# Redesigning a minibinder against S-adenosylmethionine decarboxylase proenzyme

The starting design was a helical minibinder of 92 residues, set against the strands of S-adenosylmethionine decarboxylase proenzyme from Alphaproteobacteria. All structures and binding outcomes here were computed, and none was measured.

Target sequence: MPKETPVDTREENLNPPGRPDVEPRETLEFYVEREGRRYAGVHLLVDLYGGANLNDTSHVETVLRNAAVAAGATVLSIDLHRFSPEGVSGVAILAESHISIHTWPKAGYAALDVFMCGDCNPHDSIVAFKQGFSTEDVRITEMLRGPVP

Starting design: DEAVDAFLRSADDLRARYERQAEEATTVEEVINITRRLFRDLMALVERAAGDDEDGGVDPDFLIEAVHSVLTAIMIQFQERREDLMRRERER

Predicted structure:
Amino acid sequence: MPKETPVDTREENLNPPGRPDVEPRETLEFYVEREGRRYAGVHLLVDLYGGANLNDTSHVETVLRNAAVAAGATVLSIDLHRFSPEGVSGVAILAESHISIHTWPKAGYAALDVFMCGDCNPHDSIVAFKQGFSTEDVRITEMLRGPVP
Amino acid sequence: DEAVDAFLRSADDLRARYERQAEEATTVEEVINITRRLFRDLMALVERAAGDDEDGGVDPDFLIEAVHSVLTAIMIQFQERREDLMRRERER
Repeated sequence: MPKETPVDTREENLNPPGRPDVEPRETLEFYVEREGRRYAGVHLLVDLYGGANLNDTSHVETVLRNAAVAAGATVLSIDLHRFSPEGVSGVAILAESHISIHTWPKAGYAALDVFMCGDCNPHDSIVAFKQGFSTEDVRITEMLRGPVP
Repeated sequence: DEAVDAFLRSADDLRARYERQAEEATTVEEVINITRRLFRDLMALVERAAGDDEDGGVDPDFLIEAVHSVLTAIMIQFQERREDLMRRERER
């Protein structure tokens, strides 16, 4: 993979052709633009139905780790708690992101929150949830957070 | 319901305590550790309030939903603090 010059600035250091002289600031280049506005991050509220393996703490940890990697995030810690007689709650703390999960295994239901900013893509985590919990029935509510001036 | 109200007050007290700690934190690692402790303490609170089925404690489904909502809001807030601290370090 060829390296760009260090630093890039620019611009978008997305390296597009024809980029003008850009500003050099340490401006965040990792935002979501919608309808002419910029937002600092994307929050997905994920309702997962018909899921399997929701009471296996080690499996839930593996799924959260895979989801974070799929979205391009770096995992700093994953902490899980198992309730008796069943149910797992967990948080994954990521470098500039987080994921939380709570499961209701008998119902086959999990509630997940995925909040990501920077150059992560939280929608890419959805495939990992579907695969890890063996279901296609996933409902997503997307919220944009923090308009950036 | 008194038991539900007591649970909600306790969760709010934990939230407020850990929010103050996060505001005073000066490193990203401190905020991460505060977040991990908040999660652990919230889970312990749910366990105490739920009891077991034989004790007639608060419905665990309600407790978990309430904790999920609170935890999500706090995680976003702590993420903002971590980002602010990382930005300050980069600007040095």

On binder helix 2, I32 and T35 rested on target I93, F39 lay across the strands around target H81 and V91, and R36 formed a salt bridge with target D79. Binder M43, V46 and E47 gathered around target F83. Helix 3 ran from target W104 past H102 and D113 to E96 and S97.

## Round 1: I64K

Binder I64, on helix 3, lay against target F83, H102 and W104. With lysine there, predicted binding was stronger, and the variant became the working design.

K64 gave up target H102, kept F83 and W104, and hydrogen-bonded to the backbone of target T103. Its long carbon chain probably preserved the aromatic packing while its amine reached a polar partner.

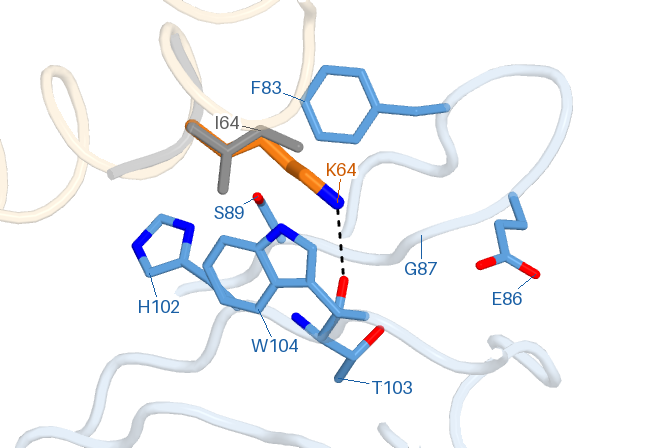
I64K, with the old side chain gray, the new one orange, and target residues including F83, H102, T103 and W104 blue. Here and below, any dashes link polar atoms that lie close in one sampled model; only those that persist from model to model count as bonds in the text.

## Round 2: M43L

Leucine replaced binder M43, which contacted target H81 and F83 from helix 2. The modelled interface deteriorated sharply, and methionine stayed.

The variant could not be placed reliably on the target, leaving no contacts to interpret. Possibly flexible methionine fitted between the rings in a way that branched leucine could not.

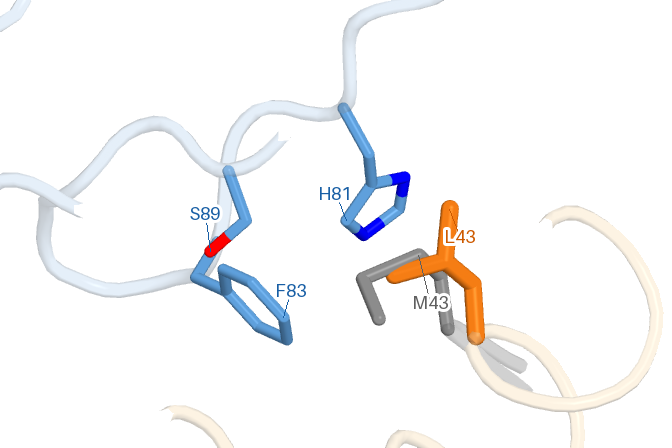
M43L beside target H81, F83 and S89.

## Round 3: Q79D

On helix 3, binder Q79 touched target S97 and F115 and hydrogen-bonded to H98 and the E96 backbone. Aspartate was predicted to strengthen binding and was carried forward.

Binder D79 lost the backbone bond but kept the one to target H98, nestling among E96, S97 and F115. Elsewhere, binder R82 gained a hydrogen bond to the target A95 backbone, binder E83 met target E96, and binder R36 traded packing for a hydrogen bond at target S77. The shorter side chain may have let the helix settle more closely.

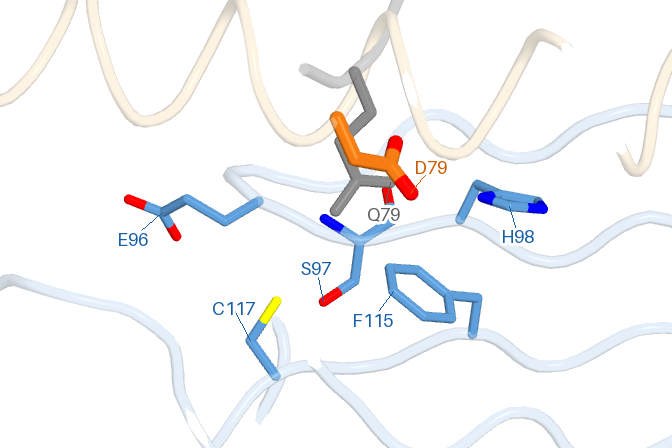
Q79D among target E96, S97, H98 and F115.

## Round 4: E19Q and E65G

Binder E19, on helix 1, had no lasting target contact, while E65, on helix 3, leaned on target W104. The double variant was expected to be a stronger binder, so both changes were kept.

Q19 stayed off the interface and G65 only grazed target W104. Binder H68 gained contact with target A111 but lost its hydrogen bond to H102, and binder T72 lost its bond to target D113. These contacts did not readily explain the gain, and neither change was tested alone.

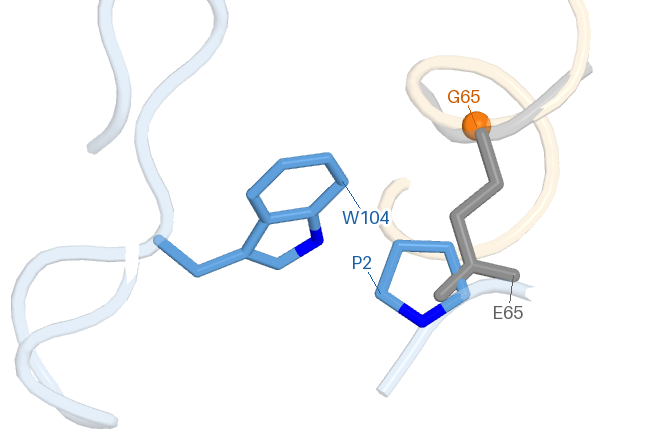
E65G near target P2 and W104.

## Round 5: E47N

Binder E47, on helix 2, hydrogen-bonded to target H81 and lay against both H81 and F83. Predicted binding was weaker with asparagine, which was dropped.

N47 hardly reached target H81, and the binder shifted. The shorter, neutral side chain probably could not span the gap that glutamate had bridged.

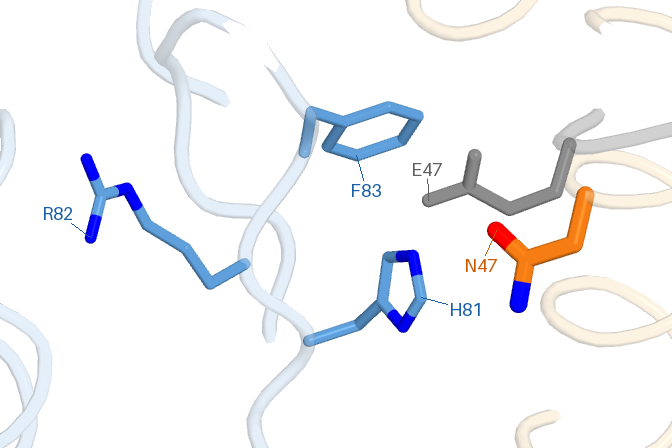
E47N beside target H81, R82 and F83.

## Round 6: E80F

Phenylalanine replaced binder E80, a helix 3 residue that only brushed target A40. The modelled interface improved, and F80 joined the working design.

The ring settled against target P16, A40, F115 and G146, although binder I76 lost touch with target H43. This largely nonpolar patch likely suited an aromatic ring better than a carboxylate, which is costly to remove from water.

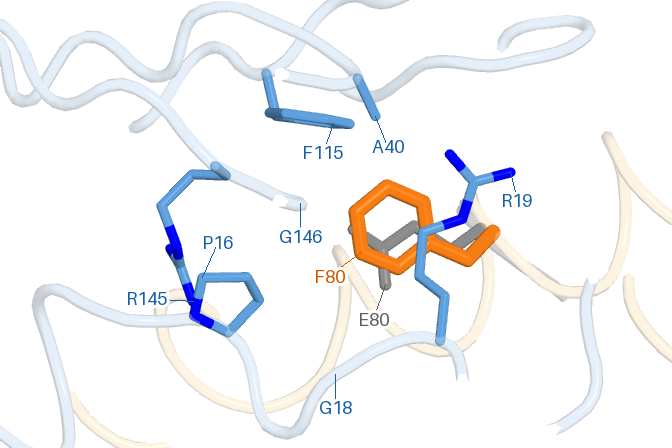
E80F among target P16, A40, F115 and G146.

## Round 7: L14I

Binder L14, on helix 1, made no persistent contact with the target. Isoleucine left predicted binding about the same and was not adopted.

I14 also lay off the interface, which probably explained why this conservative swap mattered little.

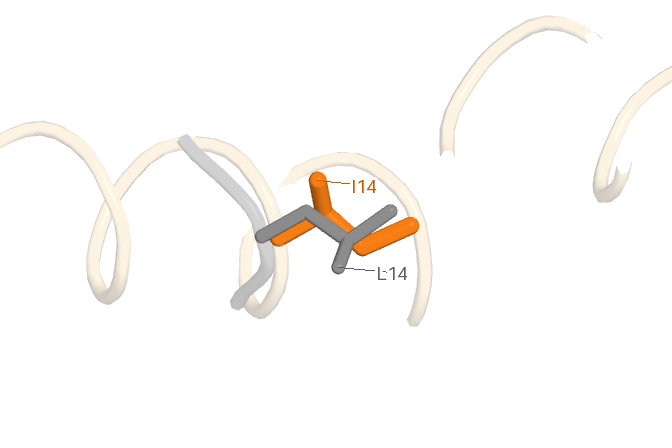
L14I, with no target residue near enough to draw.

## Round 8: M75L

Binder M75, midway along helix 3, rested on target V91 and H98. With leucine, the modelled interface neither improved nor deteriorated appreciably, and M75 remained.

L75 reached the same partners. Unlike position 43, this site apparently accepted either hydrophobic shape.

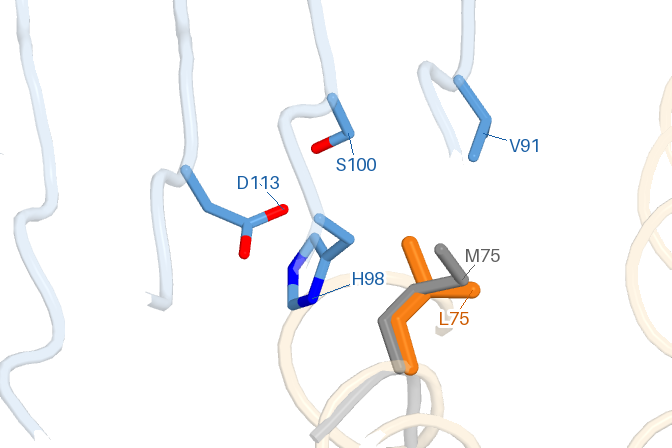
M75L facing target V91, H98, S100 and D113.

## Round 9: R36D and D61R

On helix 2, binder R36 held a salt bridge to target D79 and a hydrogen bond to S77. On helix 3, binder D61 touched and hydrogen-bonded to target W104. Reversing both charges was predicted to weaken binding, and neither change was kept.

Binder D36 put a negative charge beside target D79, which now paired with binder R40. R61 still touched target W104 but lacked the hydrogen bond. Repulsion and the lost bonds were plausible causes, though their shares could not be separated.

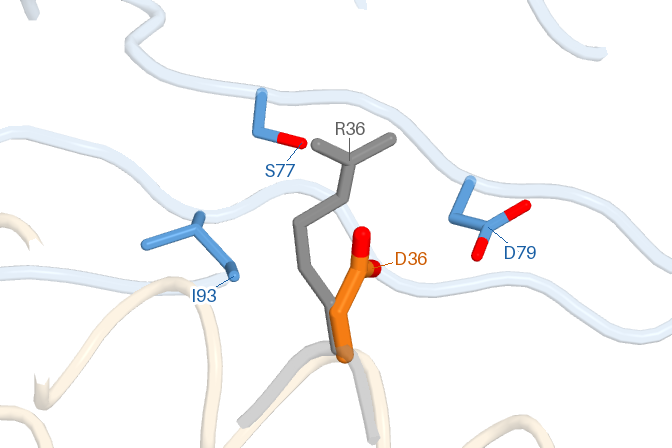
R36D near target S77, D79 and I93.

## Round 10: D59H and D79H

Binder D59 sat in a loop without a regular target partner, while binder D79 hydrogen-bonded to target H98 and touched E96, S97 and F115. The variant with both histidines was expected to be a weaker binder and was set aside.

H59 found no partner either. H79 kept target E96 and S97 and reached C117, but lost H98 and F115. The binder shifted, with H68 and T72 engaging target D113 as binder M75 and R82 left target V91 and I93, respectively. A bulky ring at position 79 was the likelier cause, although it was not tested alone.

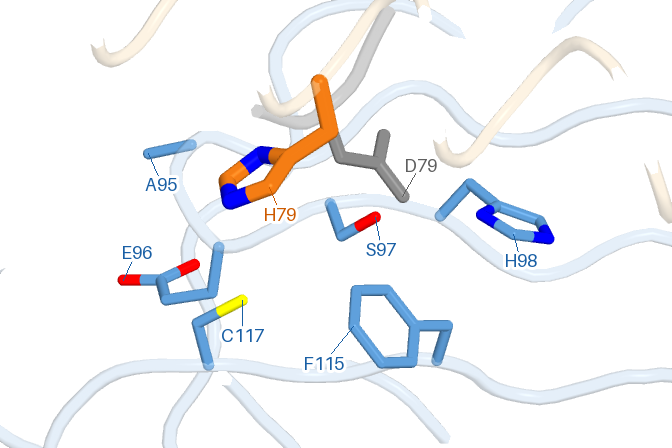
D79H among target E96, S97, H98, F115 and C117.

## Round 11: A73P and I76P

On helix 3, binder A73 had no stable target contact, and I76 lay against target F115 and R145. Predicted binding was essentially unchanged with both prolines, and the working design stood.

P73 skimmed target R145, while P76 kept the old partners and added target H43 and H98. Binder R36 lost its hydrogen bond to target S77, binder E47 left target F83, and binder D61 now held target W104 through a backbone hydrogen bond. Gains and losses may have cancelled. Proline usually disrupts helices, so this tolerance deserved caution.

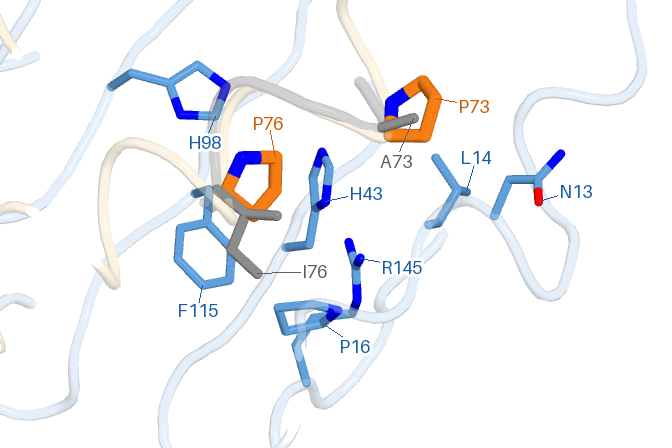
I76P and A73P near target H43, H98, F115 and R145.

## Round 12: D84E

Binder D84, late in helix 3, made only glancing contact with target V22. Glutamate made no real difference to predicted binding and was not retained.

Despite its extra length, E84 found no consistent partner, suggesting that the position lay beyond the useful interface.

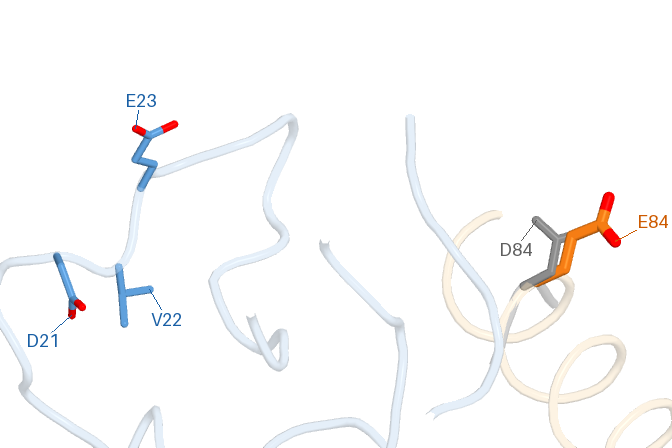
D84E near target D21, V22 and E23.

## Round 13: D84V

The same binder aspartate, at the fringe of target V22, became valine. The modelled interface was about as good as before, and D84 stayed.

V84 made no lasting contact either, so the charge here seemed to contribute little.

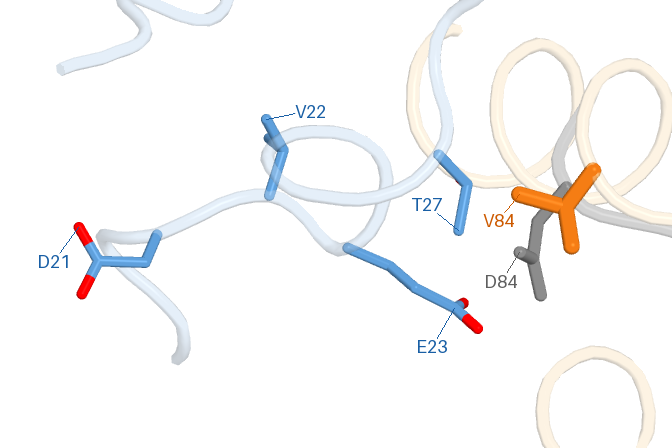
D84V near target D21, V22, E23 and T27.

## Round 14: D61S

Serine replaced binder D61, which touched and hydrogen-bonded to target W104. The variant was expected to bind about equally well and was not carried forward.

S61 preserved the hydrogen bond. A small polar group apparently sufficed here, even without a negative charge.

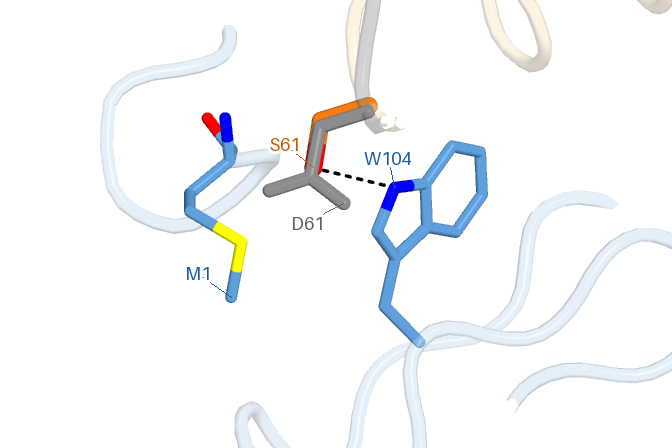
D61S beside target M1 and W104.

## Round 15: M75L and D84E

This round combined changes at binder M75, which contacted target V91 and H98, and binder D84, which grazed target V22. Predicted binding held roughly level, and neither was adopted.

L75 kept the methionine's partners and E84 had none of note. Each behaved as it had alone, with no sign of cooperation.

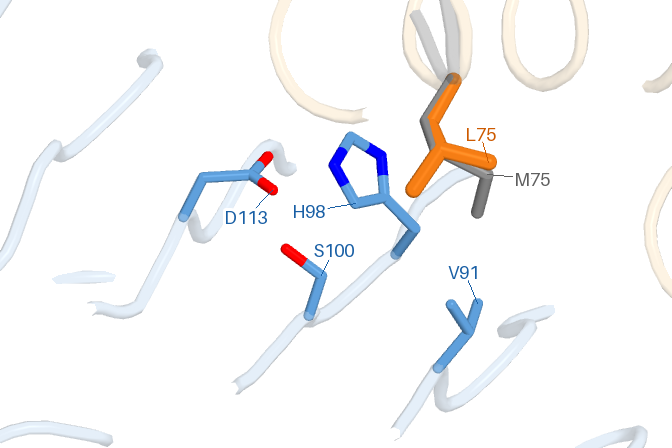
M75L beside target V91, H98, S100 and D113.

## Round 16: Q77E

Binder Q77, on helix 3, lightly brushed target P16 and P17. Glutamate was predicted to leave binding much as it was, so Q77 remained.

E77 kept only a faint contact with target P17, probably too peripheral for the added charge to matter.

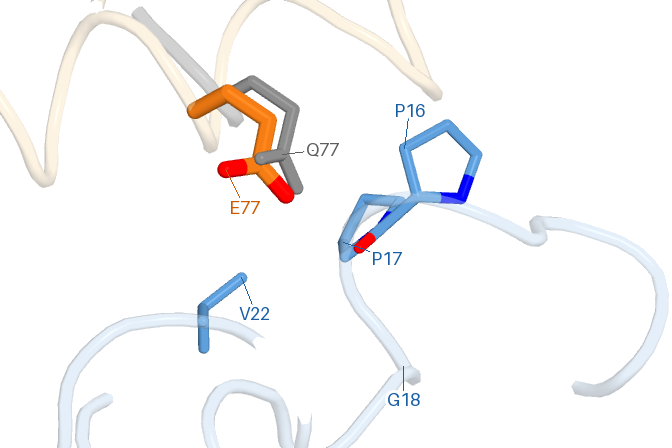
Q77E near target P16, P17, G18 and V22.

## The final design and what the target wants

The best design overall carried E19Q, I64K, E65G, Q79D and E80F. Its predicted binding was far stronger than the starting design's, and its interface was modelled with confidence.

Final design: DEAVDAFLRSADDLRARYQRQAEEATTVEEVINITRRLFRDLMALVERAAGDDEDGGVDPDFLKGAVHSVLTAIMIQFDFRREDLMRRERER

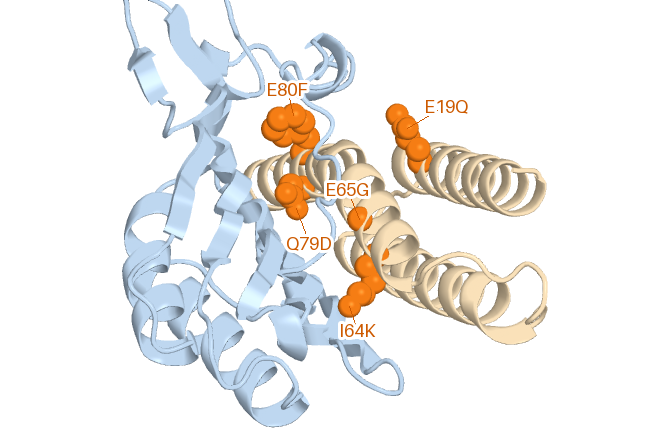
The final complex, with the target pale blue, the binder pale orange, and side chains that differ from the start as orange spheres.

On binder helix 2, the predictions favored long side chains: methionine at 43 and glutamate at 47 against target H81 and F83, and probably arginine at 36 opposite target D79. Binder I32, T35, F39 and V46 supplied further packing but were never varied.

On helix 3, they favored lysine at 64 to reach the target T103 backbone, compact aspartate at 79 beside target H98, and an aromatic ring at 80 on the patch around target A40 and F115. Position 61 accepted aspartate or serine as a hydrogen-bond partner for target W104, and 75 accepted methionine or leucine. Binder R82, also never varied, bonded to the target backbone at L94, A95 and S97. Q19 and G65 were supported only as a pair, and the changes at 14, 77 and 84 mattered little.

The predictions argued most strongly against leucine at binder position 43, and also against asparagine at 47. From paired changes, and so less certainly, they disfavored charge reversal at 36 and 61 and histidine at 79.